# Minibinder mutations against a Hyphomicrobiales stress responsive protein

Target, a stress responsive protein from Hyphomicrobiales (possibly a single domain of it): MADPLLHCVFFRRKADVGDKALLALYGAFDHFVNGFDGASDFRAGPNESPEGLHRGFRDGFVIGFDSPEARDCYLEDPDHKALGARLIEMIDGGVEGLLVFDMAL

Starting binder: SEDDLLDVLAEATEENAVEAGEKAYKVAKANGFSPEETVDVIKAQGGELMDKVADLFLYFVILYNI

Here is the predicted structure of the unmutated complex.
């Protein structure tokens, strides 16, 4: 059995994106993850670190995957791409406003 | 190979620029090229079209990783 992992996505939010718009998108991600084989436990929220060492990455989410193969299938899925396109519109700075950390478990 | 990437770029037009960006991403991934290396190759071709293709390539880097 391949090793499970946490897919962690942290980003810098554009100044004009409010909490309501982001929470709506997170709801759509949660729904998709709940129905996707090998994916589980969508969790999202603001960075609450007290030390301010966030480097502008104030928001993010985490998804559990049963294997790297499940993560790869998720990333290629057309419905994920549609959700991802919506998220990209909320990210300030393109690739510079994104941090992806796939934590092996 | 870099030749595969150059082939994608040679076929790029204003009409297929999005497709060219996505193909560039997939070729770069298959060959282990970093996003920085790939952008350098694309921009070395010169012109506004290649700048657009580079931007689209970076869009797909994000899309396929979030």
């Amino acid at each position: 059995m391949a090793d499970p992992l946490l897919h962690c996505v942290f980003f810098r939010r554009k100044a004009d994106v409010g909490d309501k718009a982001l929470l709506a998108l997170y709801g759509a991600f949660d729904h998709f993850v709940n129905g996707f084989d090998g994916a589980s436990d969508f969790r999202a929220g603001p960075n609450e670190s007290p030390e301010g060492l966030h480097r502008g990455f104030r928001d993010g989410f985490v998804i559990g995957f049963d294997s790297p193969e499940a993560r790869d299938c998720y990333l290629e899925d057309p419905d994920h791409k549609a959700l991802g396109a919506r998220l990209i519109e909320m990210i300030d700075g393109g690739v510079e406003g994104l941090l992806v950390f796939d934590m092996a478990l | 190979s870099e030749d595969d990437l150059l082939d994608v770029l040679a076929e790029a037009t204003e009409e297929n620029a999005v497709e060219a960006g996505e193909k560039a991403y997939k070729v770069a991934k298959a060959n282990g090229f970093s996003p920085e290396e790939t952008v350098d190759v694309i921009k070395a071709q010169g012109g506004e079209l290649m700048d657009k293709v580079a931007d689209l390539f970076l869009y797909f880097v994000i899309l396929y990783n979030i």

All structures and outcomes described here were computed, and none was measured experimentally.

## E22W+I66M

In the starting binder, the first baseline, E22 grazed target K81. The C-terminal I66 packed against target V9, G84, L87, I88 and L98, and its backbone hydrogen-bonded to H80. The double mutant was predicted to bind much worse. It could not be placed reliably on the target, and the loss could not be assigned to either mutation.

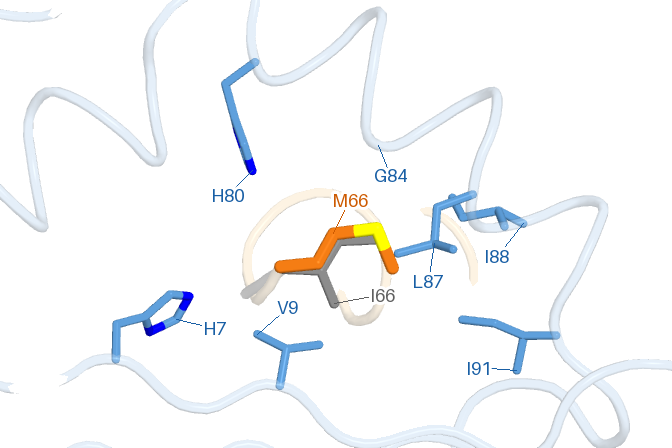
I66M near target H7, V9, H80, G84, L87, I88 and I91, with the old side chain in gray, the new one in orange and target residues in blue. Throughout, dashed lines are the polar contacts of just the one model drawn; the discussion ignores those that don't recur across predictions.

## Y59V

Y59, on the binder's fourth helix, rested against target I88. Predicted binding was weaker with valine. V59 hardly reached I88, suggesting that a short side chain could not span the gap. A new backbone hydrogen bond from binder I66 to target Y74 did not compensate.

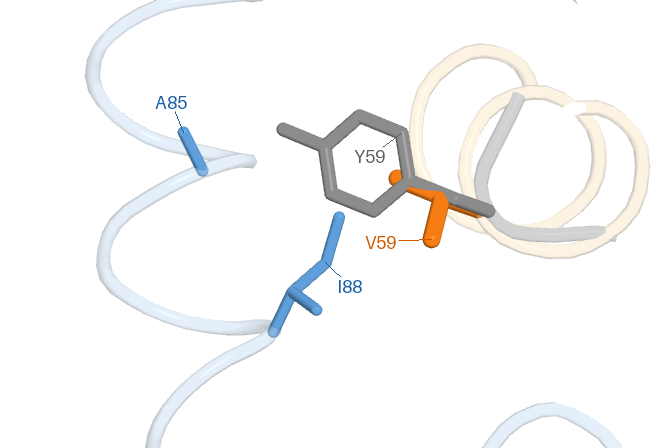
Y59V beside target A85 and I88.

## L63P+I66T

Binder L63 lay against target K81, G84 and I88, next to the largely nonpolar patch holding I66. The modelled interaction got far weaker, and no dependable pose emerged. Proline could have distorted the fourth helix, while threonine put a hydroxyl where hydrocarbon had been. Either might have been enough.

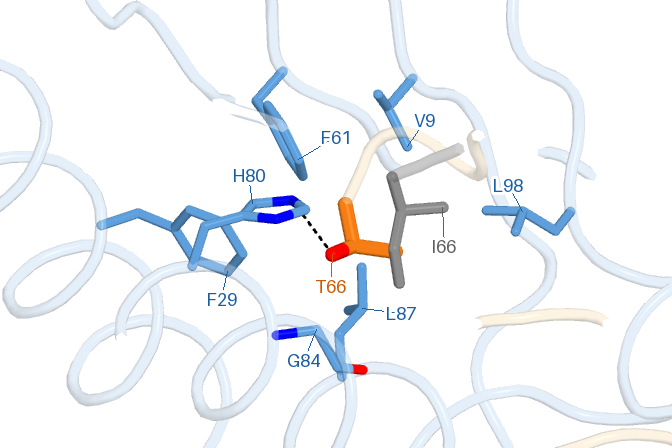
I66T with target V9, F29, F61, H80, G84, L87 and L98.

## E22R+K29Y

Both positions were on the binder's second helix, where E22 only brushed target K81 and K29 had no consistent contact. This mutant was predicted to bind worse. Neither new side chain engaged the target steadily. Binder K26 gained a salt bridge to target E76 and I66 a backbone hydrogen bond to Y74, but binder Y64 lost its hydrogen bond to K81. A positive charge near that lysine may have been unfavorable.

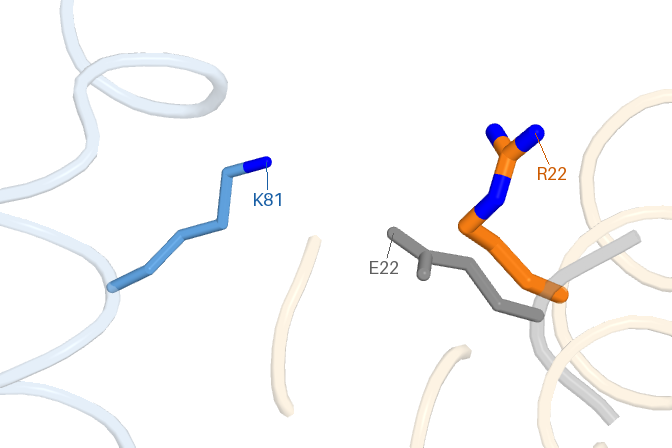
E22R near target K81.

## Y59L+L63I

Binder Y59 and L63 both touched target I88, and L63 also met K81 and G84. Together, the mutations weakened predicted binding. L59 kept I88, while I63 kept K81 and I88 but lost G84, perhaps because a β-branched side chain fitted the target helix less closely. The design fell behind despite a salt bridge from binder E22 to K81 and a backbone hydrogen bond from I66 to Y74.

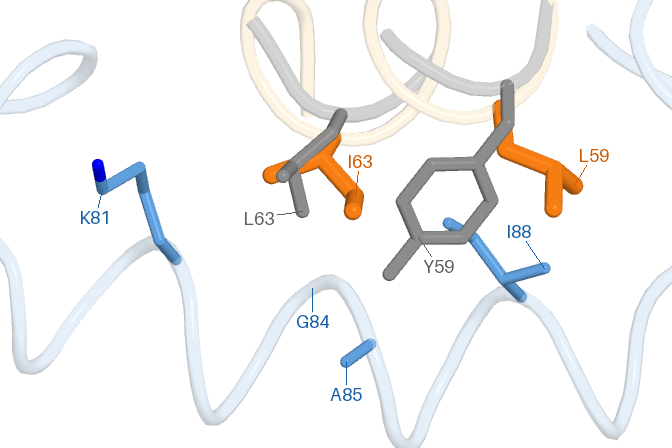
L63I and Y59L against target K81, G84, A85 and I88.

## A24L+I62M

Binder A24 had no lasting contact with the target, whereas I62 sat among target I88, G94, V95 and L98. The modelled interaction got stronger, and A24L+I62M became the baseline.

L24 stayed off the interface. M62 kept the isoleucine's partners and added target I91, plausibly because its longer, flexible chain reached further into the hydrophobic patch, although the mutations were not tested separately. Nearby, binder L63 picked up A85, while I66 lost V9 and switched its backbone hydrogen bond from H80 to H7.

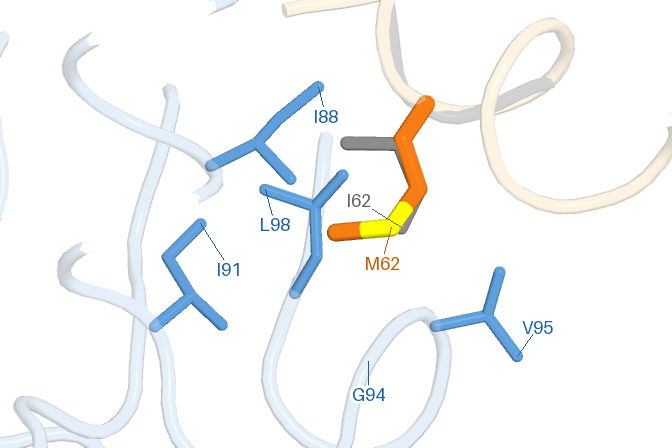
I62M among target I88, I91, G94, V95 and L98.

## Y25R

Y25, on the binder's second helix, made no regular contact with the target. The arginine mutant was predicted to bind better and was carried forward. R25 formed a salt bridge with target E76, and binder I66 showed added packing against I88. A long, positively charged side chain probably suited this position because it could reach the acidic residue.

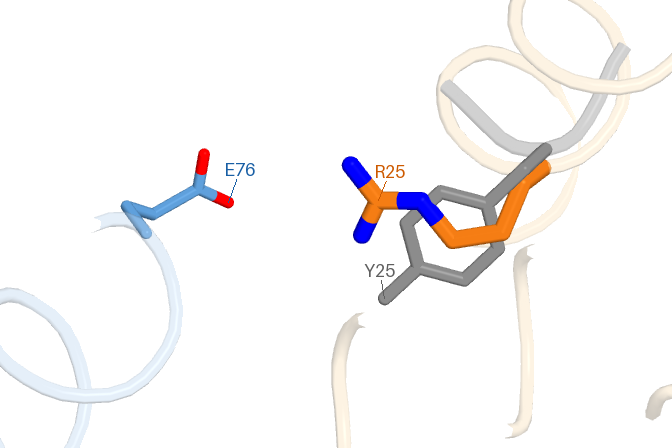
Y25R with target E76.

## E36K

E36 lay on the binder's third helix with no steady target partner. Predicted binding was essentially unchanged, so the baseline kept glutamate. K36 found no partner either, and the charge reversal was probably too far from the target to matter.

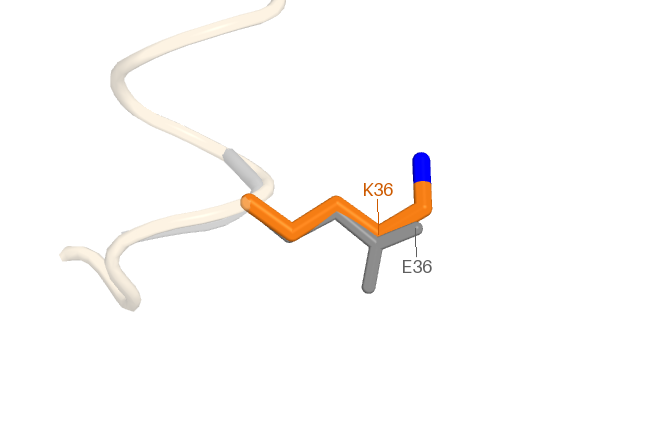
E36K, with no target residue close enough to be drawn.

## Y64M

Binder Y64 packed against target E76 and K81 and hydrogen-bonded to K81. With methionine, predicted binding was stronger, and Y64M joined A24L, I62M and Y25R in the baseline.

M64 gave up the hydrogen bond but retained the packing and extended it to target L75. Binder I66 gained contact with target F29 and a backbone hydrogen bond to Y74, while the salt bridge from R25 to E76 disappeared. Closer nonpolar packing apparently outweighed the lost polar contacts.

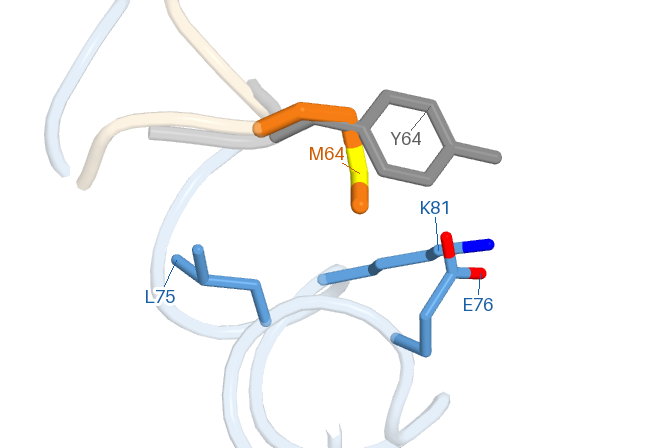
Y64M beside target L75, E76 and K81.

## M64E

In the new baseline, M64 lay against target L75, E76 and K81. Glutamate made the modelled interaction much weaker. E64 lost that packing and brought its negative charge close to target E76. Repulsion and the loss of nonpolar contact probably both contributed.

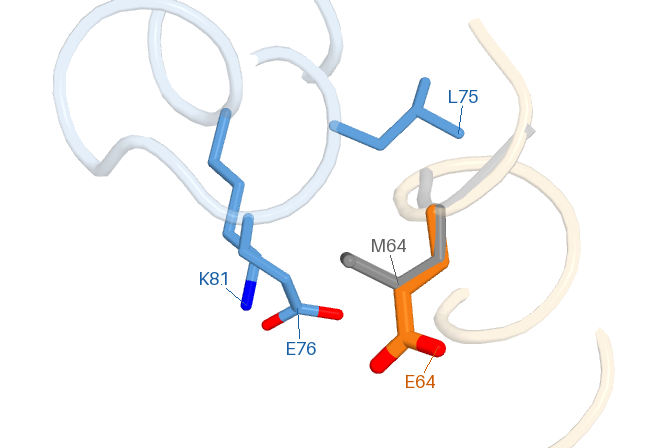
M64E near target L75, E76 and K81.

## I66F

Binder I66 now packed against target F29, L87, I88 and L98, with backbone hydrogen bonds to H7 and Y74. The mutant was predicted to bind far worse. F66 kept both hydrogen bonds and traded F29 for V9, G84 and I91, while binder N65 gained packing on V100. These contacts did not explain the loss, though a rigid ring may have fitted poorly in a space suited to isoleucine.

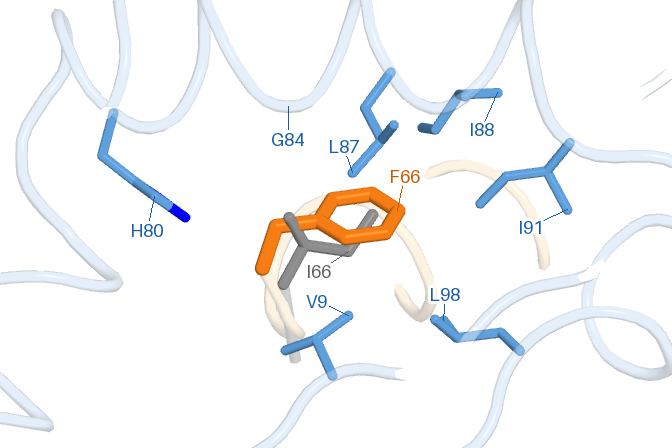
I66F among target V9, H80, G84, L87, I88, I91 and L98.

## N65H

N65, at the end of the binder's fourth helix, lightly touched target H7, V9, L75 and V100. Predicted binding weakened with histidine. H65 made the same glancing contacts, but its neighbor M64 no longer packed against target K81. The larger side chain may have nudged the helix end without adding anything useful.

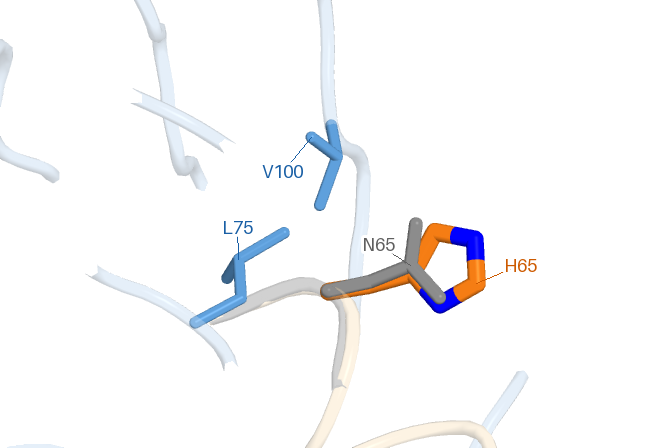
N65H near target L75 and V100.

## M62L+M64Y

Binder M62 contacted target I88, I91, G94, V95 and L98, and M64 contacted L75, E76 and K81. Replacing both left the modelled interaction far weaker. L62 missed I91 and Y64 missed L75, although the tyrosine's hydrogen bond to K81 and the salt bridge from binder R25 to E76 returned. Tyrosine had already been predicted to be inferior at position 64, and the size of this drop suggested that leucine at 62 added to the cost.

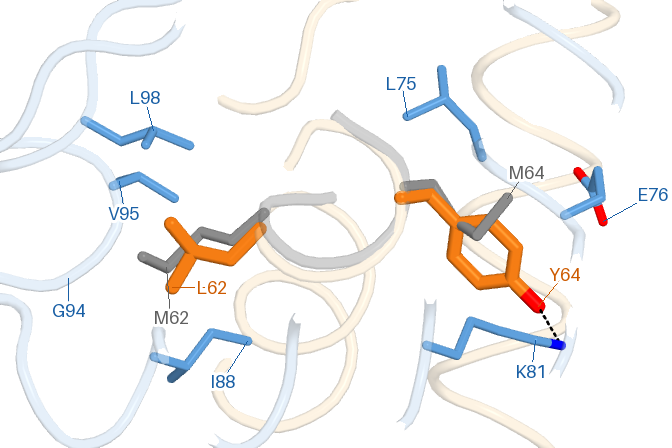
M62L and M64Y with target L75, E76, K81, I88, G94, V95 and L98.

## N65Y

The baseline's N65 had only slight contact with target H7, V9, L75 and V100. Tyrosine was predicted to bind much worse. Y65 made a backbone hydrogen bond to H7, but binder M64 again lost its packing on K81. Since tyrosine did more harm than the smaller histidine, bulk at this position seemed the likely problem.

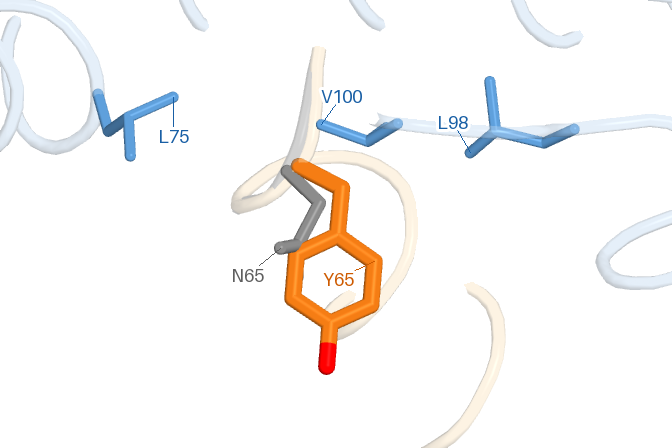
N65Y near target L75, L98 and V100.

## I66P

Binder I66 held target F29, L87, I88 and L98 with its side chain, and H7 and Y74 with its backbone. Predicted binding fell sharply with proline, and the bound arrangement became uncertain. Proline's ring constrains the backbone and offers little reach, so it may have disrupted both kinds of contact.

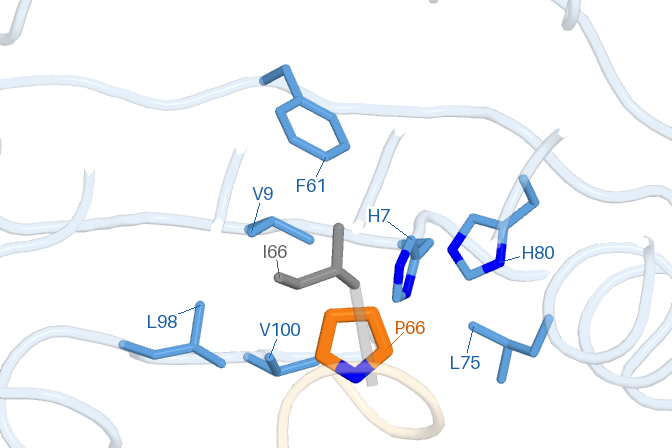
I66P laid onto the earlier design's pose, with target H7, V9, F61, L75, H80, L98 and V100.

## L58E+M64Q

Binder L58 packed against target V95, and M64 against L75, E76 and K81. The pair was predicted to bind worse. E58 still touched V95, now presenting a charge to a nonpolar residue, and Q64 exchanged methionine's packing for a hydrogen bond to E76. Both mutations reduced hydrophobic character at the interface, a likely cause, but their shares were not separated.

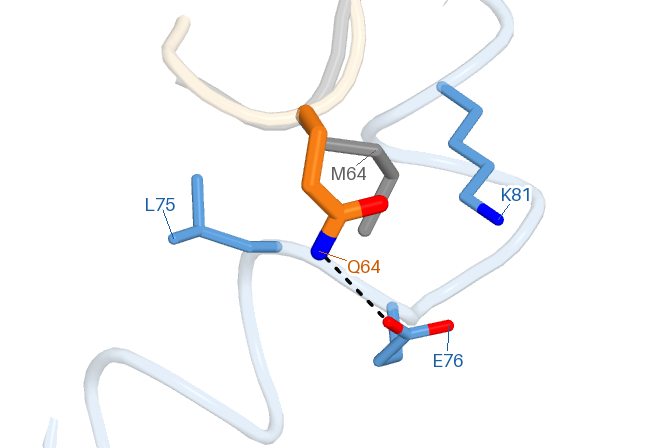
M64Q beside target L75, E76 and K81.

## M62S

Binder M62 occupied the patch formed by target I88, I91, G94, V95 and L98. With serine, the modelled interaction became far weaker, and no convincing complex was found. A small polar side chain presumably left the patch unfilled, removing a main anchor.

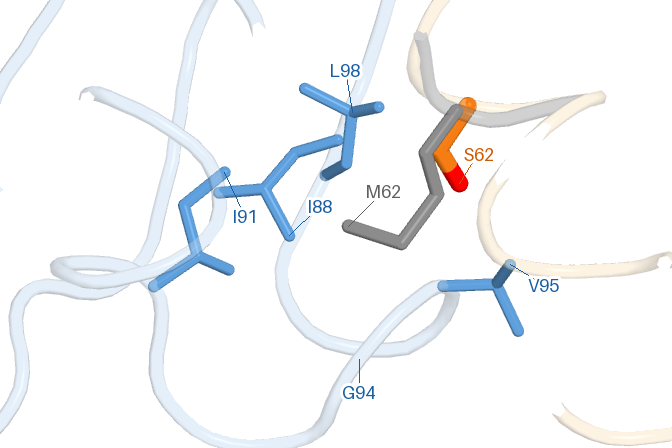
M62S laid onto the earlier design's pose, with target I88, I91, G94, V95 and L98.

## The final design and the target's preferences

The best design was A24L+Y25R+I62M+Y64M. It had a confidently modelled interface and was predicted to bind far better than the starting binder.

Final binder: SEDDLLDVLAEATEENAVEAGEKLRKVAKANGFSPEETVDVIKAQGGELMDKVADLFLYFVMLMNI

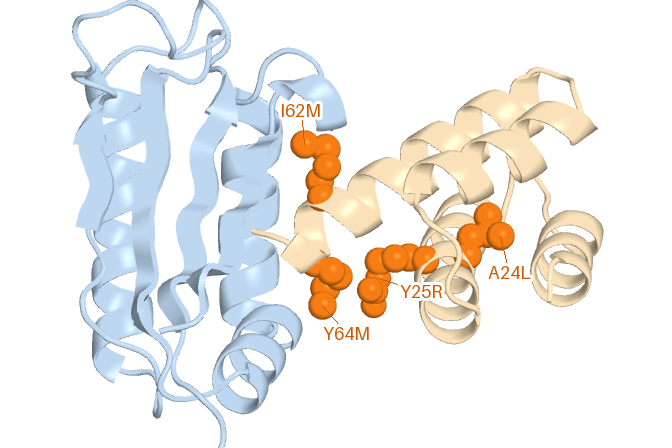
The whole final complex, with the target in pale blue, the binder in pale orange and the side chains that differ from the start as orange spheres.

The predictions favored a mostly hydrophobic interface carried by the binder's fourth helix and C-terminus. Methionine was preferred at 62, reaching target I91 as well as I88, G94, V95 and L98, and at 64, spanning L75, E76 and K81. Isoleucine was best at 66, packing against target F29, L87, I88 and L98 while its backbone bonded to H7 and Y74. Tyrosine at 59 supplied the reach to I88. Leucines at 58 and 63 covered V95 and the target helix around G84, though their replacements were tested only in pairs. Arginine at 25 helped, even if its salt bridge to E76 did not persist.

The predictions argued against a small polar residue at 62, a negative charge at 64, rings at 65, phenylalanine or proline at 66, and a short side chain at 59. Added hydrogen bonds and salt bridges often appeared in mutants with weaker predicted binding, so the models favored securing well-fitted nonpolar packing first.